# Editing a minibinder against a DUF488 domain-containing protein

A loop tryptophan, with its broad aromatic ring, was the landmark of the binding site on this target, a DUF488 domain-containing protein from unclassified Caudoviricetes. Against it lay a minibinder of 66 residues.

Target sequence: MQLYTCQVTKPELPREIGVPFIDTSIKSGWSQLAPSWEMVMGHKNNDPYWTDERYAAVFNEMMRKSYELDPDFWEDLLTSETLCLGCWCKAGKFCHRLLLVDIIEAMCKERGIDFEYCGELK

Starting binder sequence: NRRVRNLRRFIRLFERRIELNERRMAALGDDDPIPFGDTGAEMKAIYAAQNDDLRFYIAELRRAIA

Modelled complex:
Amino acid sequence: MQLYTCQVTKPELPREIGVPFIDTSIKSGWSQLAPSWEMVMGHKNNDPYWTDERYAAVFNEMMRKSYELDPDFWEDLLTSETLCLGCWCKAGKFCHRLLLVDIIEAMCKERGIDFEYCGELK
Amino acid sequence: NRRVRNLRRFIRLFERRIELNERRMAALGDDDPIPFGDTGAEMKAIYAAQNDDLRFYIAELRRAIA
């Protein structure tokens, strides 16, 4: 799998290179890949509870549960040769789409699927 | 062949998403409040644009099978 990331406001970028685009946001995206409203709002509003570390730990547990609830979605996603993950966050900021890169890399390695993170489309 | 099977699975995944987005658009009122200051009308536009994009990718994937 060759994996990209991109802002959801720039759908033309993955489309120009023919890479399927998956919105991962809680606002508009695929719920299996999305964070909760609580963690997004808390982190955005600088709530001291929602540090980057806590966000990552909670999100990783949410994705473990997401796989348990809908394993067929995840297995179908992993069959893609190329994929782009989208979120509303600006490039270079902390974002769950980068956490998903790490999760998908680990899942590909477990299955013997070649994996490359090709970077953010700008 | 495994590649064709995988492409067909991915096409079905996108087809189901189009149906879900259509149901979401039908359930929204234009004036419904959405987090980050959006309206139901703006969310419908987002779902419609996603469906146009998904239809583009489905067409690409179907050509790859042929």

All structures and outcomes here were computed with a structural model and remain predictions, unverified by measurement.

The binder's first helix set Leu13, Phe14 and Arg17 against that tryptophan, Trp30, and ran past the target's acidic Asp76 and Glu81. A connecting segment reached target Trp37 and Lys27, while the second helix lay across target residues from Arg15 to Ser28. Each candidate was made from the best design so far, called the parent sequence, and compared with it.

## The two tryptophans and Arg15 of the target

The first candidate combined P35T, Y47F and F56E, and its interface was predicted to bind far worse. Binder Pro35 had rested on target Trp37 and binder Phe56 on target Arg15, while binder Tyr47 had only grazed target Lys27 and Ser28. The candidate could not be placed reliably on the target. Losing the proline or phenylalanine ring may have removed useful packing, but no single edit could be blamed.

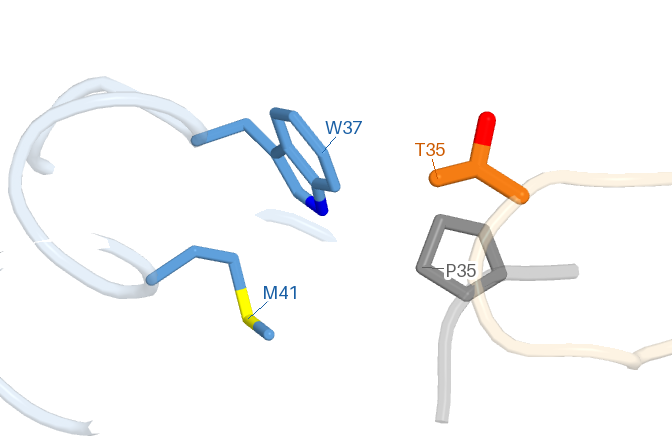
The P35T edit beside target Trp37 and Met41, with the old side chain in gray, the new one in orange and target residues in blue. The close-ups each come from a single predicted structure, whose polar contacts are dashed; only those that persist from model to model count as bonds in the text.

The binder was next altered by R17A, D52A and F56L, which loosened its predicted grip. Binder Arg17 had lain on target Trp30 and hydrogen-bonded to the backbone of Ser28 and Gly29, bonds that an alanine side chain cannot make. The other two edits changed second-helix residues near target Arg15. No dependable pose emerged, and the three effects could not be separated.

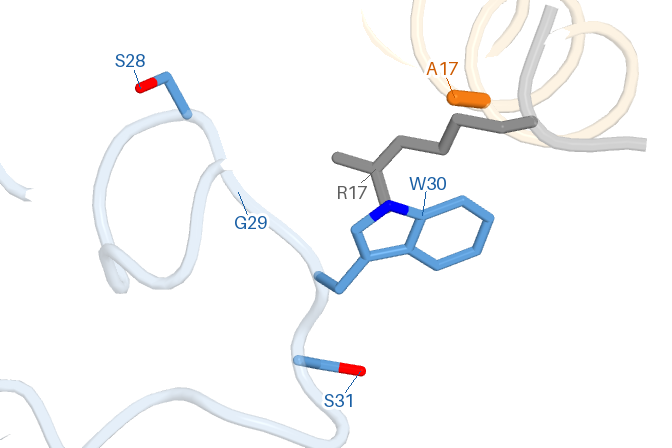
The R17A edit beside target Ser28, Gly29, Trp30 and Ser31.

According to the model, L13I, Q50E and F56A together greatly decreased binding, again leaving the pose uncertain. Binder Leu13 had touched target Trp30 and Phe73, and binder Gln50 had hydrogen-bonded to target Asp23 and the Ser28 backbone. A glutamate there would bring negative charge up to an aspartate. That was a plausible cost, though so were the reshaped side chain at 13 and the missing ring at 56.

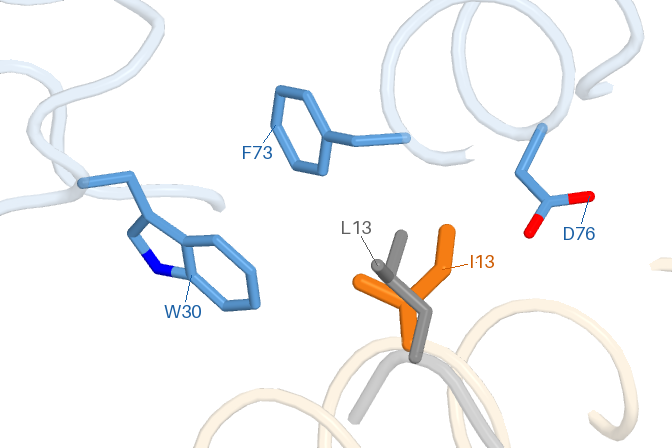
The L13I edit beside target Trp30, Phe73 and Asp76.

For the L13F candidate, the modelled interface bound about as well as before. The phenylalanine kept the leucine's contacts with target Trp30 and Phe73 and also reached Asp76 and Leu77. This patch apparently had room for a larger hydrophobic group without rewarding it, so the starting design remained the parent sequence.

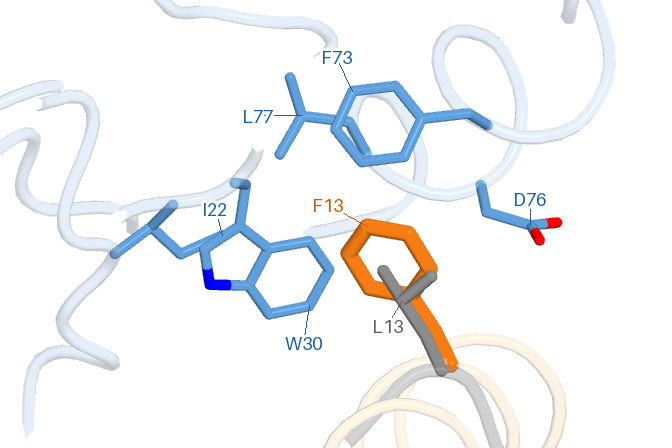
The L13F edit among target Ile22, Trp30, Phe73, Asp76 and Leu77.

## Around target Gly18, Lys27 and Asp76

Altering the binder by E60K tightened its predicted grip. Glu60, in the second helix, had made no lasting contact, whereas the lysine lay against target Gly18. Replacing a negative charge with a positive one may also have suited a target rich in acidic residues. E60K was carried forward into the parent sequence.

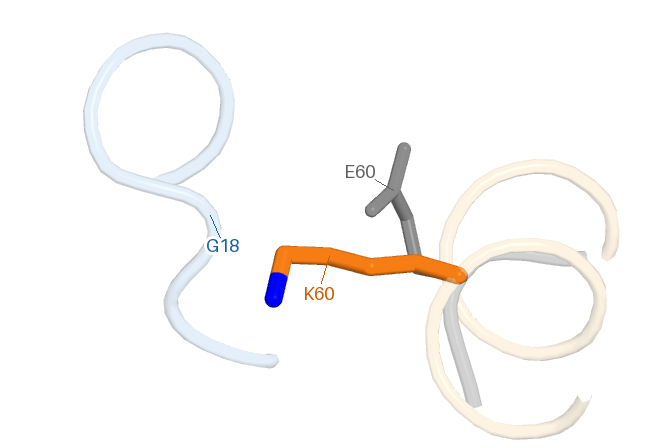
The E60K edit beside target Gly18.

In the model, M43A sharply decreased binding. Met43, also in the second helix, had leaned on target Lys27, and with alanine the binder found no convincing placement. Lysine has a hydrocarbon stem beneath its charged tip, and a long nonpolar side chain probably covered that stem in a way a methyl group could not.

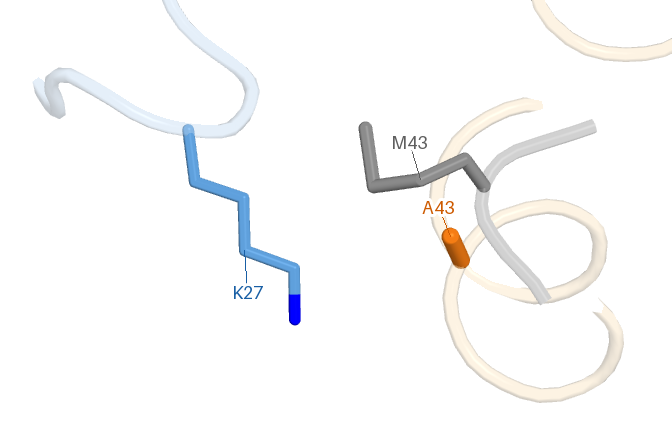
The M43A edit beside target Lys27.

With M43L, the interface was predicted to bind much like that of the parent sequence. Leucine only brushed target Lys27 and Ser28, but binder Tyr47 now settled against Ser28. Read alongside the alanine result, this suggested that position 43 needed nonpolar bulk more than methionine's exact contacts. Met43 was retained.

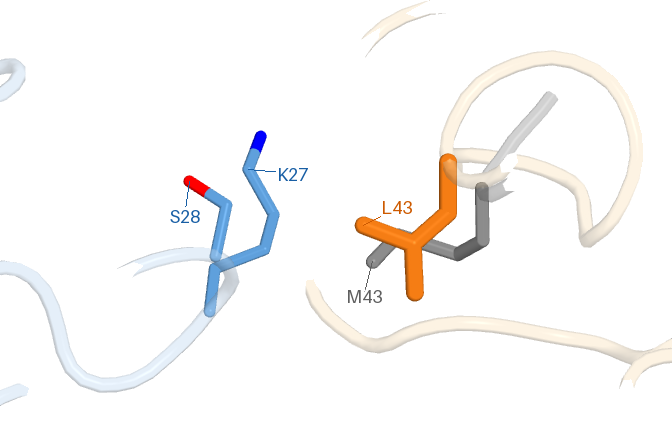
The M43L edit beside target Lys27 and Ser28.

The first helix was then altered by R9H, and the computed grip loosened. Arg9 had formed a salt bridge with target Asp76. Histidine, shorter and mostly neutral, still touched the aspartate but offered a hydrogen bond instead. Binder Phe10 and Tyr57 also lost contact with target Pro20 and Phe21, respectively. A new salt bridge from binder Asp52 to target Arg15 evidently did not compensate.

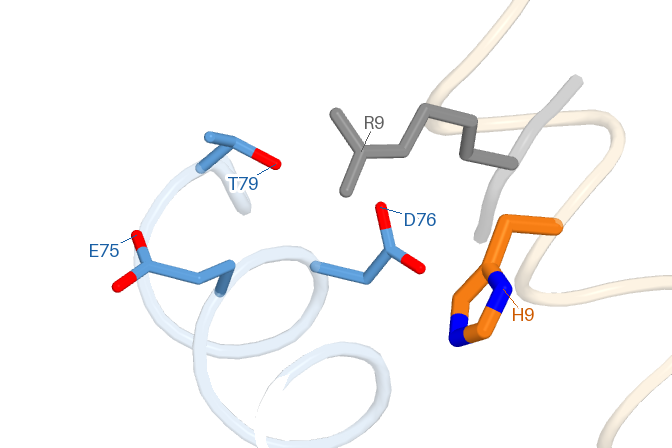
The R9H edit beside target Glu75, Asp76 and Thr79.

According to the model, K60Q left binding essentially unaffected. Glutamine stayed against target Gly18 and added a hydrogen bond to its backbone. Since a neutral residue served about as well as lysine, the earlier gain probably came from touching Gly18 or removing the glutamate, more than from positive charge. The parent sequence kept Lys60.

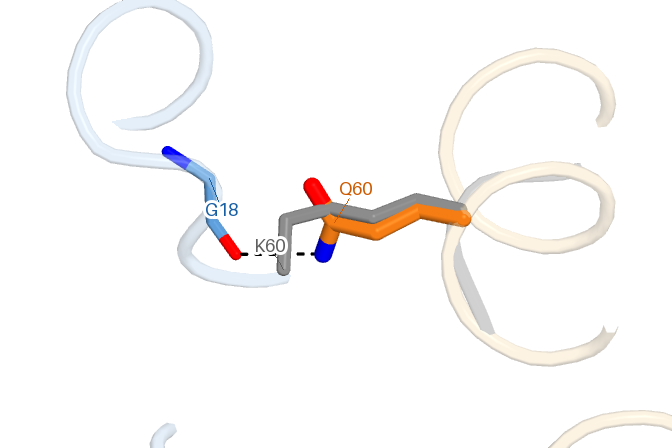
The K60Q edit beside target Gly18.

For the candidate carrying R3E, D38E and F56W, predicted binding was far worse. Reversing the charge at binder position 3 removed a salt bridge to target Glu81. Binder Glu38 preserved the salt bridge to target Lys27 and Trp56 still lay on target Arg15, although binder Tyr57 lost its bond to the Arg15 backbone and binder Phe14 left target Trp30. Charge repulsion was one suspect and the bulkier ring another, but neither was tested alone.

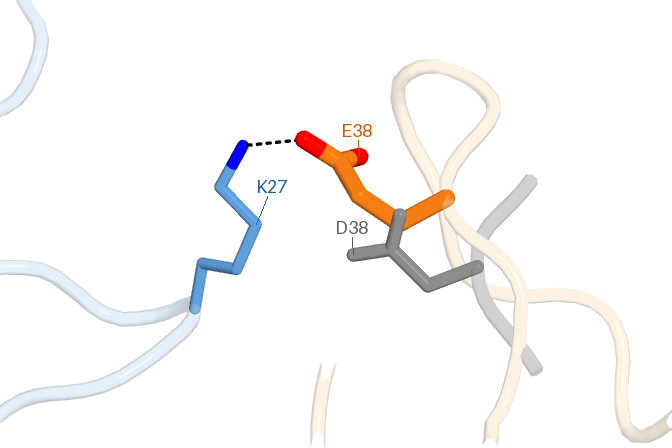
The D38E edit beside target Lys27.

## The target's Trp30 loop and the stretch from Thr79 to Glu81

The binder was altered by R17Q alone, and its modelled grip became much looser. Glutamine still lay on target Trp30 and hydrogen-bonded to it, but the arginine's bonds to the Ser28 and Gly29 backbone were gone, as was the contact of binder Phe14 with Trp30. These losses seemed to outweigh new links elsewhere, including a salt bridge from binder Arg16 to target Asp70.

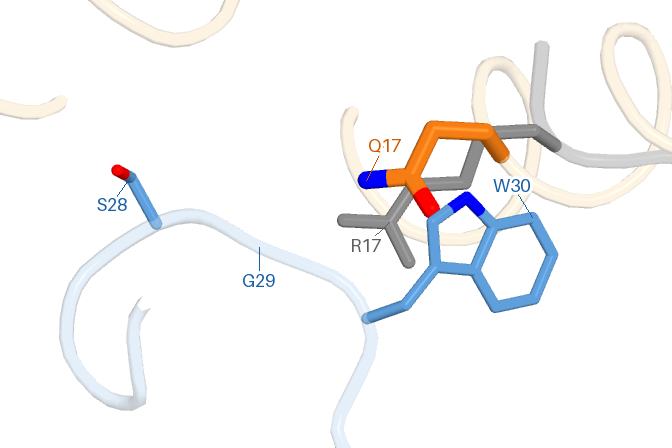
The R17Q edit beside target Ser28, Gly29 and Trp30.

In the model, the combination of L7Y, F10Q and R17Q increased binding. Leu7 had made no stable contact, while tyrosine touched and hydrogen-bonded to target Glu81. Phe10 had sat among target Pro20, Leu77, Ser80 and Leu83, whereas glutamine lay against Thr79 and Ser80 and bonded to the Thr79 backbone. Binder Gln17 rested on target Trp30, and binder Arg12 gained a salt bridge to target Asp76.

All three edits entered the parent sequence, including one that had been harmful alone. The edits at 7 and 10 may have reseated the first helix so that it depended less on Arg17, a reminder that an edit's effect can change with its neighbours.

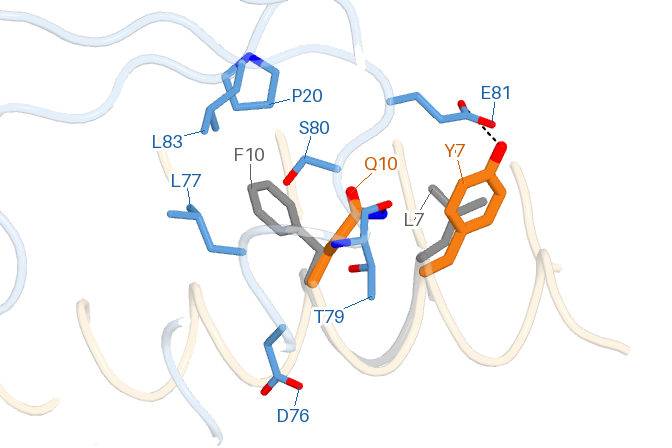
The F10Q and L7Y edits near target Pro20, Leu77, Thr79, Ser80 and Glu81.

For R24K, the interface was expected to bind about the same. Arg24, in the first helix, had hydrogen-bonded to the backbone of target Gly29, which lysine scarcely reached. That bond appeared dispensable, and the parent sequence was unchanged.

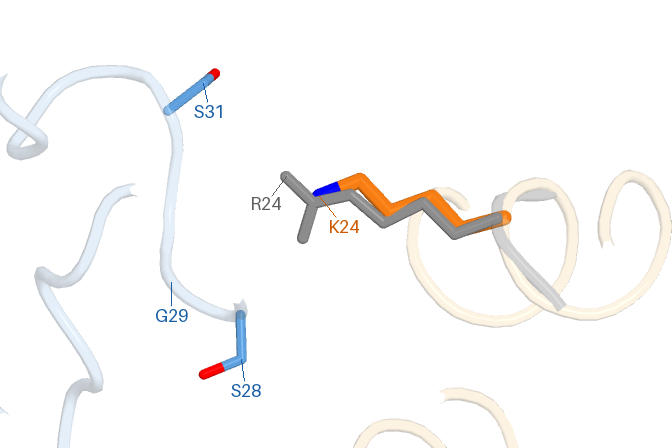
The R24K edit beside target Ser28, Gly29 and Ser31.

Altering the binder by Q10G kept its predicted grip roughly as it was. Glycine gave up the hydrogen bond to target Thr79 and the packing against Ser80, retaining only a glancing contact with Thr79. The glutamine's own contacts were therefore unlikely to explain the success of the triple edit, though Gln10 stayed.

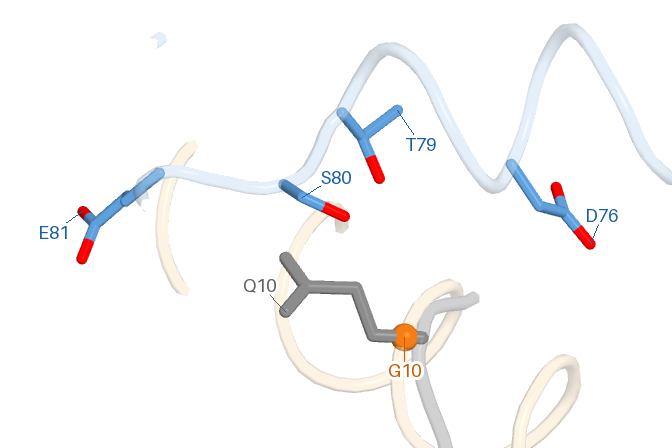
The Q10G edit beside target Asp76, Thr79, Ser80 and Glu81.

## The target surface beneath the second helix

According to the model, F56Y increased binding, and it joined the parent sequence. Both rings lay against target Arg15, a common pairing of an aromatic face with arginine, and the added hydroxyl showed no hydrogen bond to the target. Elsewhere, binder Arg9 gained contact with target Glu75, while binder Tyr7 and Lys60 lost hydrogen bonds. The contacts did not readily explain the improvement.

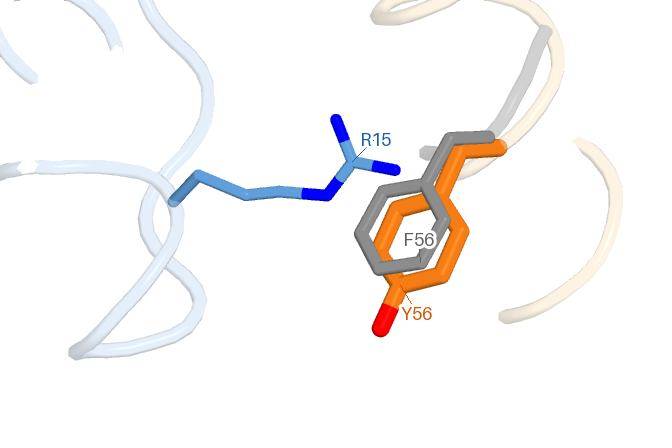
The F56Y edit beside target Arg15.

For the Q50N candidate, the computed interface bound far worse. Gln50 had linked target Asp23 and the Ser28 backbone. Asparagine, carrying the same amide on a chain one carbon shorter, bonded to the backbone of target Phe21 instead. The binder shifted, its Leu13 and Phe14 leaving target Trp30 and its Phe36 leaving target Trp37. Glutamine's reach seemed to help hold the whole binder in register.

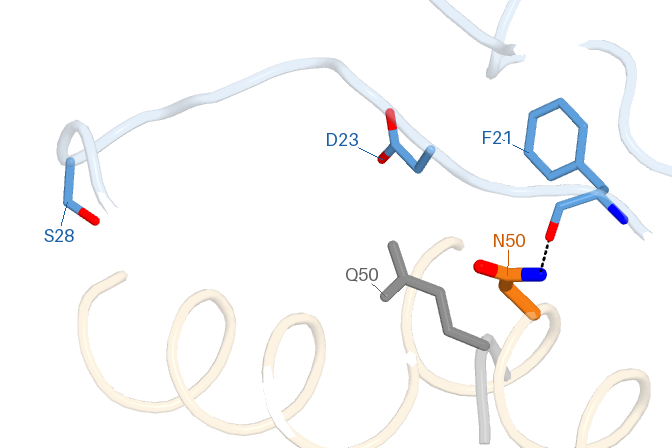
The Q50N edit beside target Phe21, Asp23 and Ser28.

The binder was altered by Y47W, with little change in its predicted grip. Tyrosine's packing against target Ser28 gave way to a hydrogen bond with that residue's backbone, and binder Asp53 gained a bond to the backbone of target Phe21. Either ring seemed acceptable, and Tyr47 was kept.

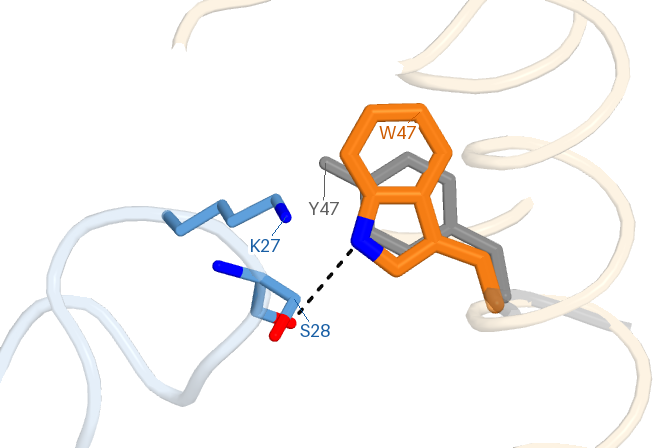
The Y47W edit beside target Lys27 and Ser28.

## The target helices bearing Asp76 and Trp37

In the model, R9F greatly decreased binding. Arg9 had stretched along target Glu75, Asp76 and Thr79, pairing its charge with Asp76. Phenylalanine touched Asp76 and Leu77 but could form no salt bridge. Together with the histidine result, this pointed to a need for a long, positively charged side chain facing the acidic patch.

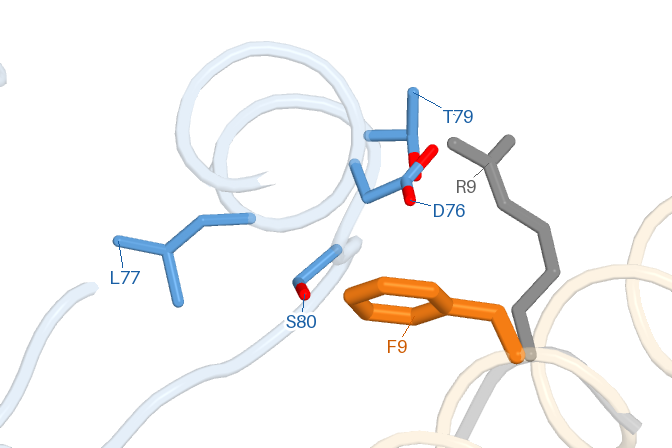
The R9F edit near target Asp76, Leu77, Thr79 and Ser80, with the old binder laid onto the new pose.

With R12H, Q17F and F36L together, the interface was predicted to bind worse. Binder His12 lost the arginine's salt bridge to target Asp76. Binder Phe17 covered target Gly29 as well as Trp30, but binder Phe14 lost its hold on that tryptophan. In the connecting loop, Leu36 touched target Met41 and Lys44, whereas phenylalanine had touched Trp37 and Met41. Any of these losses could have outweighed the contacts that binder Arg3 and Tyr7 regained with target Glu81.

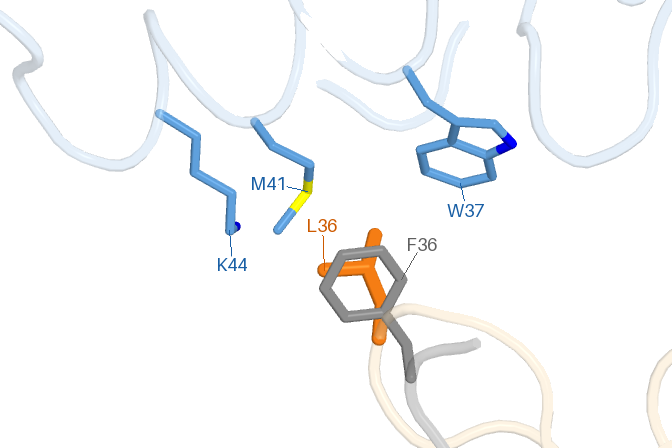
The F36L edit beside target Trp37, Met41 and Lys44.

## The interface as a whole

The best design was the F56Y candidate, which also carried L7Y, F10Q, R17Q and E60K. Its interface was modelled with confidence, and it was predicted to bind far better than the starting design.

Final binder sequence: NRRVRNYRRQIRLFERQIELNERRMAALGDDDPIPFGDTGAEMKAIYAAQNDDLRYYIAKLRRAIA

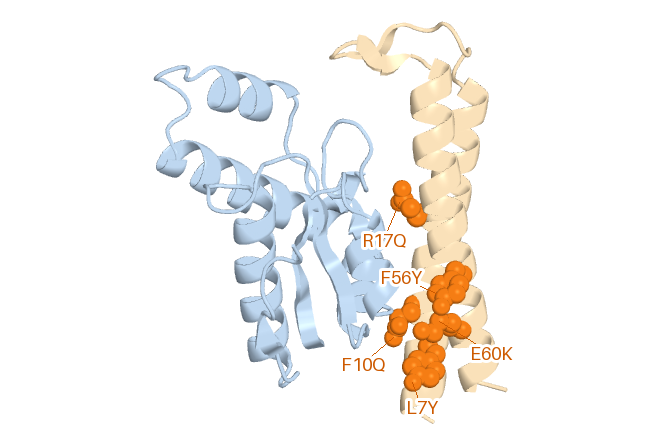
The final complex, with the target in pale blue, the binder in pale orange and side chains that differ from the start as orange spheres.

On the binder's first helix, the predictions favored arginine at 9, and possibly at 12, facing target Asp76, with hydrophobic residues at 13 and 14 against target Trp30. On the second helix they favored glutamine at 50 to span target Asp23 and Ser28, nonpolar bulk at 43 beside Lys27, tyrosine at 56 against Arg15, and lysine or glutamine at 60 near Gly18. The best design also kept Pro35 and Phe36 on target Trp37, Asp38 and Asp53 paired with target Lys27 and Arg15, and Tyr57 along target Gly18 to Pro20, although none of these was tested alone.

The predictions argued against shortening binder residue 43 to alanine or 50 to asparagine, removing the charge at 9, and putting glutamine at 17 without the accompanying edits. Extra contacts alone were no guarantee of tighter predicted binding, which seemed to depend more on side chains with suitable reach and charge at a few anchoring positions.